Interviewer: The site on this DUF6438 domain-containing protein from Tenacibaculum sp. MAR_2009_124 mixes greasy side chains with lysines and glutamates. How does a small helical binder cover the first while accommodating the charges?

The target sequence is: MYLNLKMTSILMVITFCYSCSLQNKFLPIHVEKKECLYGCQAYSVRISNDKKLEFEGKKNTVLIGKFSVVLSKSEHMSLLAQYEKIDYSKKNTSEERYIYDLQVTEIRDNRNFYSFQKKDIDNMEVAKFIVLLEEILKNKKVIN

The starting 66-residue minibinder is: GDQPMTPEEEERREREEMEQMMMNMMILDLVLEYDPEEFEKHALPAFGPDSDAAREKYKAMKRRLQ

Modelled complex:
Amino acid sequence: MYLNLKMTSILMVITFCYSCSLQNKFLPIHVEKKECLYGCQAYSVRISNDKKLEFEGKKNTVLIGKFSVVLSKSEHMSLLAQYEKIDYSKKNTSEERYIYDLQVTEIRDNRNFYSFQKKDIDNMEVAKFIVLLEEILKNKKVIN
Amino acid sequence: GDQPMTPEEEERREREEMEQMMMNMMILDLVLEYDPEEFEKHALPAFGPDSDAAREKYKAMKRRLQ
């Protein structure tokens, strides 16, 4: 029974990873979670074509300072695949006004830039990318 | 590191990591579609023996969106 469900899921993942390998031209990817007034984790990461992530913990993270984090093959491929789904051509309605005490997140690559606060995410693929990234970073014990 | 893995051990580790990442990708979609009650009732049963892992992943990812 679960073989049929897993086969369907494997097919979706294979198609997804296949598309990911065609998008390496957008690397490196930079993500910055900026400081906020209270309690948020501030850090930056740089994701490159090798299976390494350059992490800098700035405030309230588990590790403070600069670290090179090794990614597994599946972690690296999944991050790039999820990133590829972001459509930067979509109209962004969140640029009107930032709220002082909410954290600003910036994502950029070779050709694109997106700055937002959590309340303004109307691009679900951006939200997915950030959630996936942070779960990986938590599993690597660099953030909470 | 200190102890090299055999080819068979490396292949098993890679398979397990791929399976975990596939579950992660499925849960990402569900976090956006279902609130916790709907996930538990309508989506979680499809995970069968993986239900406990799926529930914990859902909770962790949902927290990051909130």

Designer: It lays its first and third helices against a mostly helical surface, with methionines and leucines on the nonpolar parts and charged residues beside them. All structures here are computed, and each edit's effect is inferred from a prediction, not measured. Every step is compared with the template, the best design up to that point.

Interviewer: The first step is Met25→Ile + Pro49→Met. Binder Met25, in the first helix, rests on target Leu132, while Pro49 sits in a loop with no steady target contact. What happens?

Designer: The pair is predicted to be severely damaging, and no reliable pose emerges. Branched isoleucine may fit Leu132 less well than flexible methionine, or the loop may need its rigid proline. The effects can't be separated.

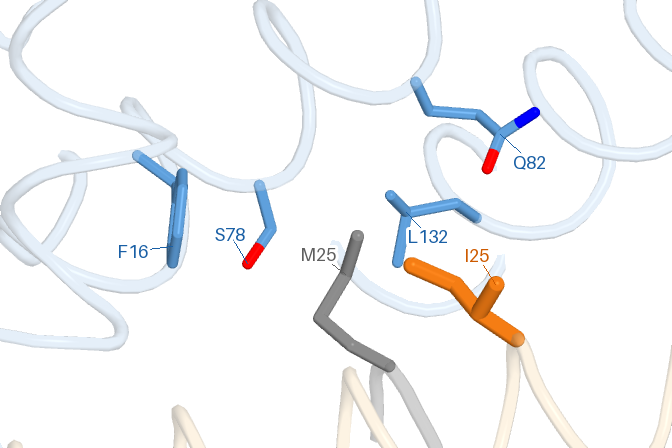
Met25→Ile near target Phe16, Ser78, Gln82 and Leu132, with the old side chain gray, the new one orange and target residues blue. These views use one predicted model apiece and draw its polar contacts as dashes; only those that persist from model to model count as bonds in the text.

Interviewer: What about Met26→Asn + Leu65→Gln? Met26 has no regular partner on the target, and Leu65, in the third helix, lies against target Val131.

Designer: Predicted affinity is far lower, with no dependable placement of the binder. An amide is a poor partner for valine, though asparagine could also weaken the first helix.

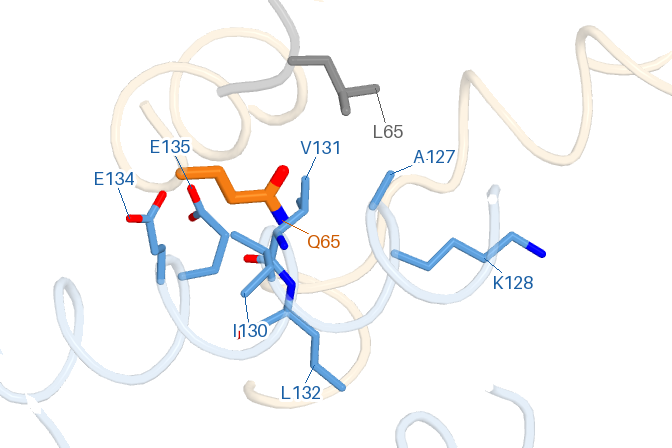
Leu65→Gln laid onto the earlier pose, near target Ala127, Lys128, Val131 and Glu135.

Interviewer: And Ala60→Lys? That third-helix alanine just grazes target Glu135.

Designer: It is computed to be strongly unfavorable, and the binding mode becomes uncertain. Lysine might seem a natural partner for glutamate, but target Lys138 is also close, so repulsion or crowding may outweigh any attraction.

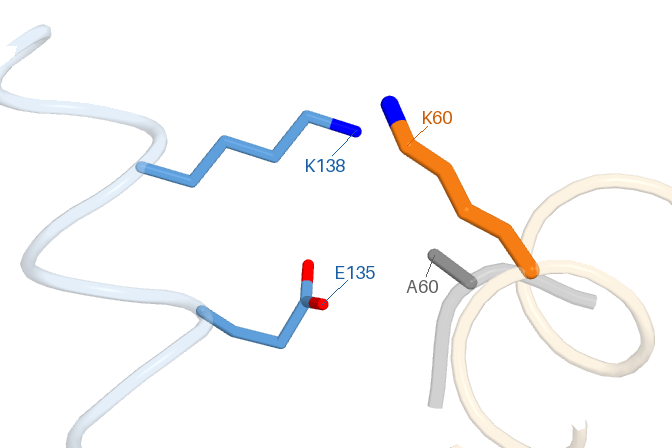
Ala60→Lys laid onto the earlier pose, beside target Glu135 and Lys138.

Interviewer: Suppose Leu65→Gln comes alone, replacing the leucine on target Val131.

Designer: That is predicted to destabilize the complex greatly, again leaving no trustworthy pose. So this edit is enough for a large loss without Met26→Asn, probably because it removes nonpolar cover from Val131.

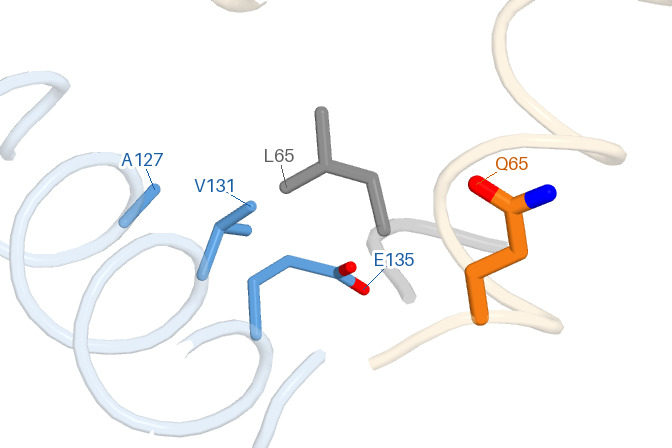
Leu65→Gln overlaid on the earlier pose, with target Ala127, Val131 and Glu135.

Interviewer: How does Met21→Asn fare? This first-helix methionine reaches target Ser74, Glu75, Ser78 and Ile136.

Designer: Predicted affinity is lower, though the drop is less drastic, and the pose is uncertain. Those partners are mostly polar, but methionine seems to contribute by filling the space among them, which a short amide can't easily do.

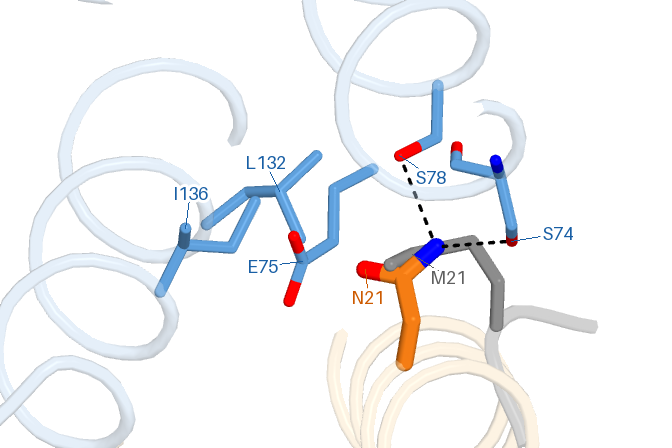
Met21→Asn among target Ser74, Glu75, Ser78, Leu132 and Ile136.

Interviewer: Take Gln20→Asn + Ala60→Ser. Gln20, in the first helix, has no lasting target contact, and Ala60 brushes target Glu135.

Designer: Together they are predicted to be advantageous, and both enter the template. Ser60 hydrogen-bonds to target Glu135 and Lys138, while Asn20 lightly touches target Asn139. A small hydroxyl can donate to a carboxylate and accept from an ammonium group, which suits this spot. That is a plausible source of the gain, but neither edit is tested alone.

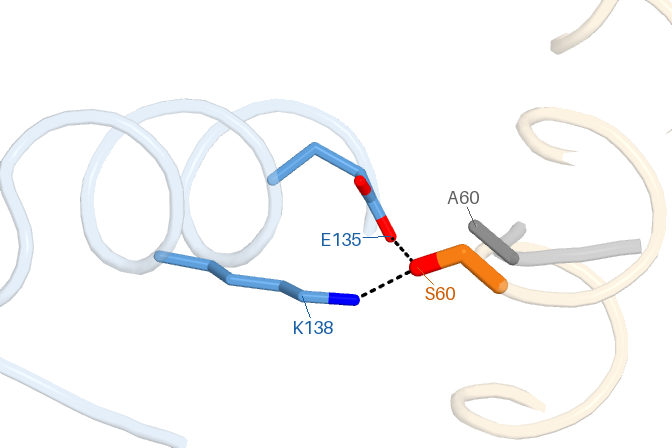
Ala60→Ser beside target Glu135 and Lys138.

Interviewer: What comes of Asn24→Thr, where the first-helix asparagine only skims target Leu132?

Designer: It is computed to be favorable, so Thr24 is carried forward. Threonine touches Leu132 just as lightly, and the contacts don't explain the improvement.

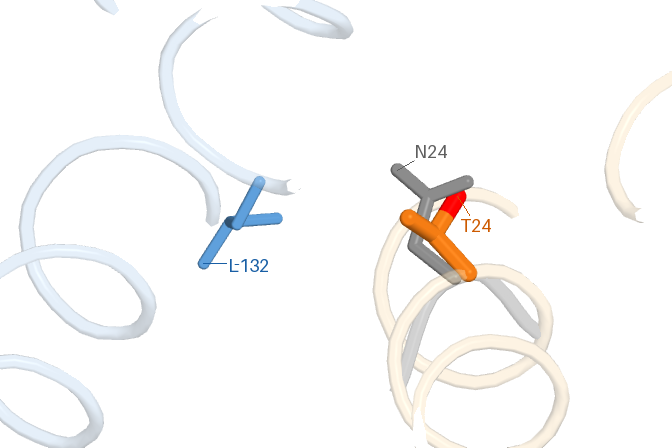
Asn24→Thr next to target Leu132, with the old binder laid onto the new pose.

Interviewer: Consider Asp29→Ser + Leu65→Ser. Asp29, in the first helix, forms a salt bridge with target Lys128, and Leu65 covers target Val131.

Designer: Predicted affinity falls sharply. Ser29 has no steady partner, and Ser65 makes only glancing contact with target Lys118 and Val131. A charge pair and nonpolar packing vanish together, and either loss could matter.

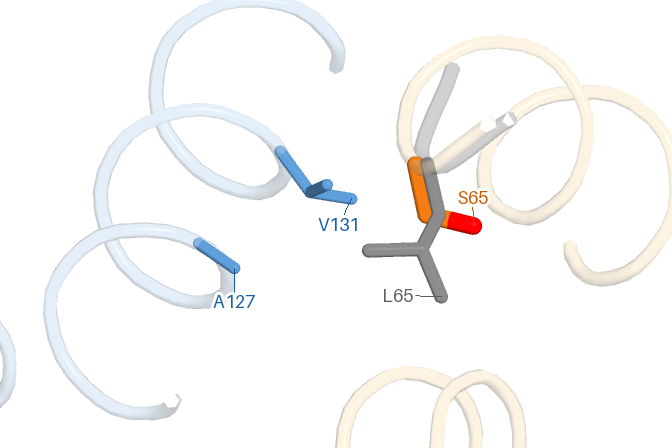
Leu65→Ser near target Ala127 and Val131.

Interviewer: What does Leu32→Phe do? The leucine, in the first helix, leans on target Met124 and Lys128.

Designer: On this template it is predicted to be highly damaging. No convincing pose forms, so there are no contacts to show why a similarly nonpolar side chain does so poorly.

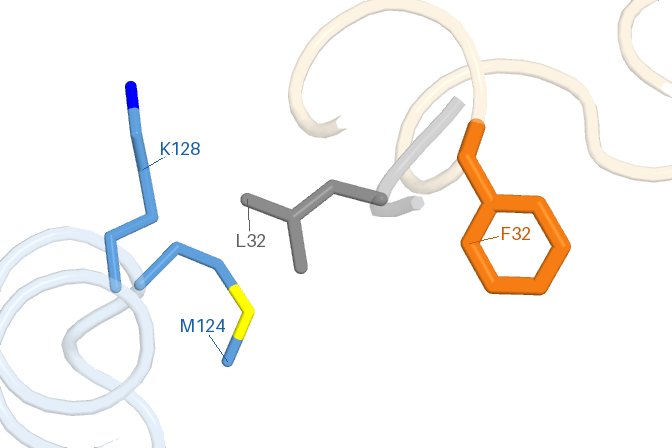
Leu32→Phe laid onto the earlier pose, by target Met124 and Lys128.

Interviewer: Now Met22→Ser + Arg64→Glu. In this template, first-helix Met22 contacts target Ser9 and Val13. Third-helix Arg64 lies against target Glu134, forms salt bridges with it and Glu135, and hydrogen-bonds to the Asn144 backbone, though it is near the like charge of Lys138.

Designer: The combination is computed to be very unfavorable, with no well-defined binding mode. Reversing the charge would set a carboxylate against the target's glutamates, likely costing more than it gains from Lys138. Shrinking Met22 may add to the loss.

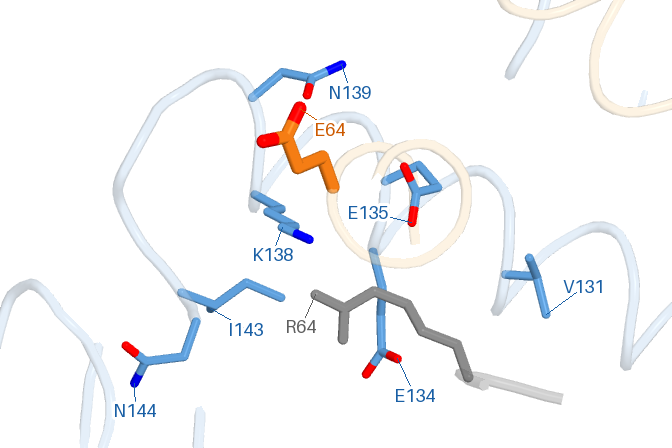
Arg64→Glu laid onto the earlier pose, near target Glu134, Glu135, Lys138 and Asn144.

Interviewer: And Leu32→Asn + Arg64→Leu, replacing the leucine on target Met124 and Lys128 and the arginine that pairs with target Glu134 and Glu135?

Designer: These are predicted to destabilize the complex severely. Asn32 scarcely reaches Lys128. Leu64 settles against target Val131 but offers none of arginine's polar bonds, and binder Glu17 loses its contact with target Ser72. The new packing apparently can't repay those losses.

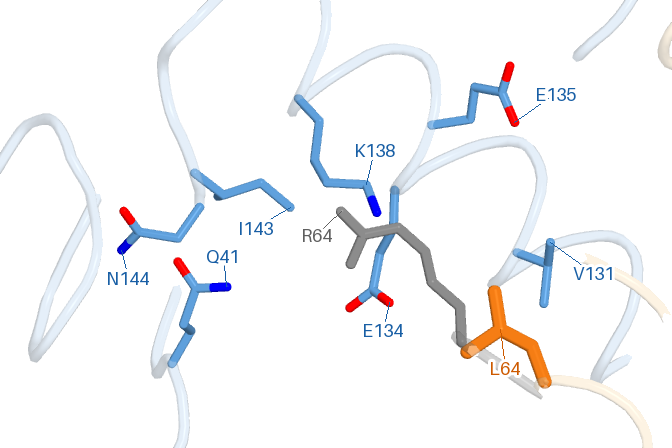
Arg64→Leu near target Val131, Glu134, Glu135, Lys138 and Asn144.

Interviewer: What of Met22→Ile + Leu32→Trp? Met22 meets target Ser9 and Val13, and Leu32 meets target Met124 and Lys128.

Designer: Predicted affinity is much lower, and the binder has no reliable position. Both edits stay nonpolar, so shape may be the trouble, but I can't say at which position.

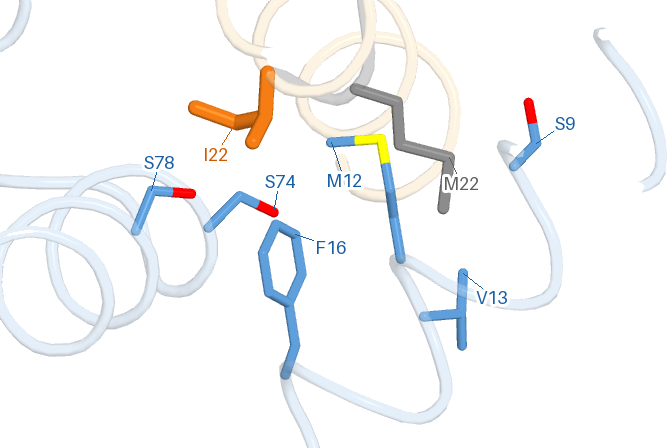
Met22→Ile laid onto the earlier pose, near target Ser9, Met12, Val13 and Phe16.

Interviewer: How about Ala43→Phe + Arg64→Ala? Ala43, in the second helix, has no steady target contact, whereas Arg64 engages target Glu134, Glu135 and Asn144.

Designer: This step is computed to be heavily unfavorable and yields no credible pose. Alanine lacks arginine's reach and charge, though a bulky ring at 43 could also disturb the binder's fold.

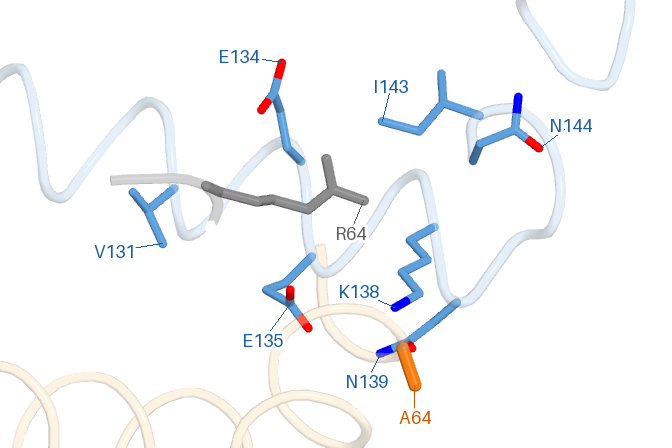
Arg64→Ala laid onto the earlier pose, near target Glu134, Glu135, Lys138 and Asn144.

Interviewer: Then Met21→Glu + Leu65→Met. Met21 sits against target Ser74, Glu75 and Ser78, and Leu65 against target Val131.

Designer: A large drop in affinity is predicted, with the pose unresolved. Glu21 would bring negative charge close to Glu75, and methionine may not reproduce leucine's fit. Either could be responsible.

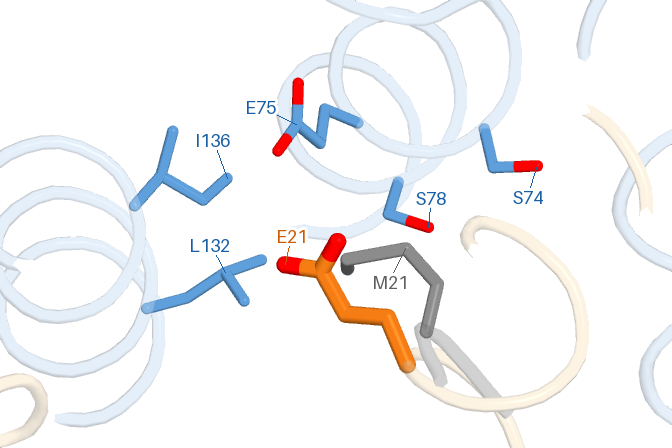
Met21→Glu laid onto the earlier pose, among target Ser74, Glu75, Ser78, Leu132 and Ile136.

Interviewer: What happens with Leu32→Phe + Asp35→Glu? Leu32 still rests on target Met124 and Lys128, and Asp35 is a loop residue without a regular target partner.

Designer: This pair is predicted to stabilize the complex, and it becomes the template. Phe32 keeps leucine's partners and extends to target Ala127 and Val131. Binder Glu17 gains a backbone hydrogen bond with target Ser74, while Arg64 loses its salt bridge to target Glu135. Broader nonpolar cover plausibly helps, yet the same phenylalanine alone is predicted to be highly damaging. The difference is Glu35, which has no steady target contact, so the contacts don't reveal how it changes the outcome.

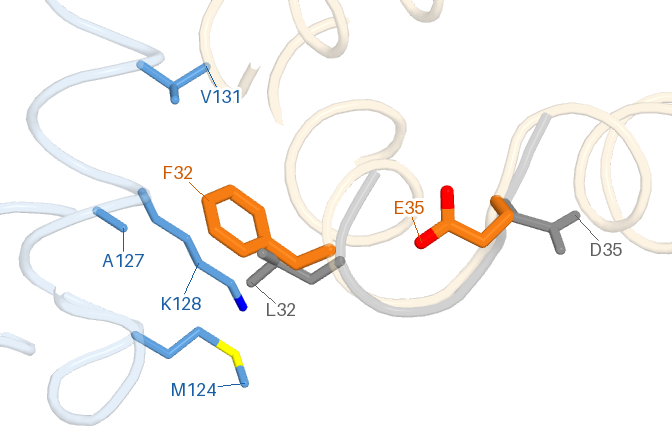
Leu32→Phe + Asp35→Glu, with target Met124, Ala127, Lys128 and Val131.

Interviewer: And Asp29→Phe + Met61→Phe? Asp29 pairs with target Lys128, and third-helix Met61 lies across target Val131 and Glu135.

Designer: They are predicted to be very damaging. Phe29 finds no steady partner, Phe61 keeps methionine's, and the pose shifts. Binder Met18 now meets target Ser74, and binder Lys57 and Arg64 form salt bridges with Glu135. But the hydrogen bonds from Glu17 to Ser74 and from Ser60 to Glu135 disappear, as does Arg64's packing on target Glu134. Added salt bridges evidently needn't compensate for a disturbed fit.

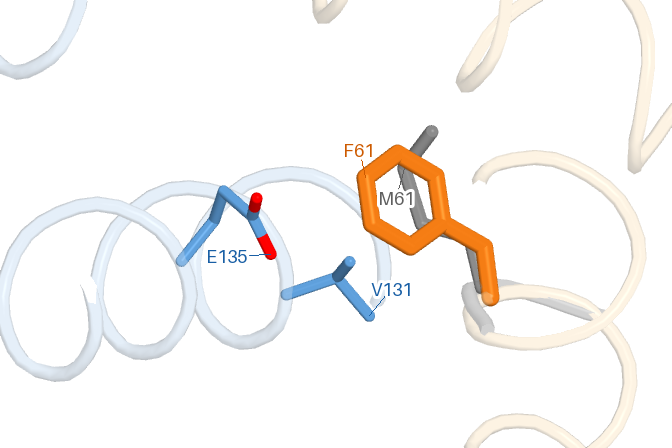
Met61→Phe against target Val131 and Glu135, with the old binder laid onto the new pose.

Interviewer: What about Glu17→Phe + Leu28→Gln, both in the first helix? Glu17 has that backbone hydrogen bond with target Ser74, and Leu28 nestles against target Lys128 and Val131.

Designer: The result is computed to be strongly unfavorable, without a dependable pose. Glutamine would put a polar group on Val131 and the hydrocarbon stem of Lys128, a likely cost, though Phe17 may contribute.

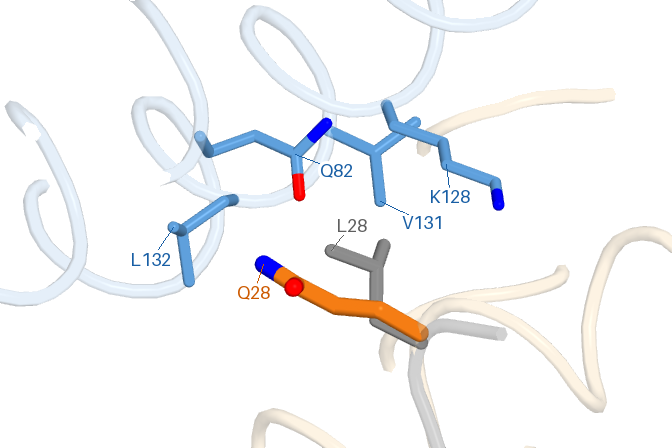
Leu28→Gln laid onto the earlier pose, near target Gln82, Lys128, Val131 and Leu132.

Interviewer: Which design comes out best overall?

Designer: The one carrying Gln20→Asn + Asn24→Thr + Leu32→Phe + Asp35→Glu + Ala60→Ser. Its predicted affinity is far higher than the starting design's, and its interface is modelled with confidence.

Its sequence is: GDQPMTPEEEERREREEMENMMMTMMILDLVFEYEPEEFEKHALPAFGPDSDAAREKYKSMKRRLQ

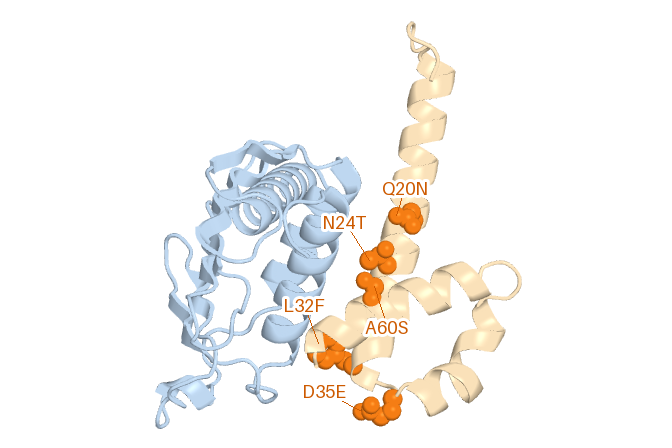
The final complex, with the target pale blue, the binder pale orange and side chains that differ from the start as orange spheres.

Interviewer: So what does this target want from a binder?

Designer: The predictions favor nonpolar cover along the target helix bearing Met124, Lys128, Val131 and Leu132, supplied by binder Met25, Leu28, Phe32 and Met61, with Phe32 favored only alongside Glu35. They also favor long, uncharged Met21 against target Ser74, Glu75 and Ser78. Leu65 is worth keeping, since every variant replacing it does much worse, although it isn't among the final design's main contacts.

Around that patch, they favor binder Asp29 paired with target Lys128, a small hydroxyl at 60 between target Glu135 and Lys138, and Arg64 reaching target Glu134 and the Asn144 backbone. The evidence for Asp29 and Arg64 comes only from paired edits. Binder Glu17 and Gln66 add backbone hydrogen bonds with target Ser74 and Lys118, and threonine is preferred to asparagine at 24.

The predictions argue against polar replacements for the packing residues, lysine at 60, and giving up the charges at 29 and 64. They also caution against assuming that a larger nonpolar side chain will help, since its effect can depend on a residue that makes no steady contact with the target.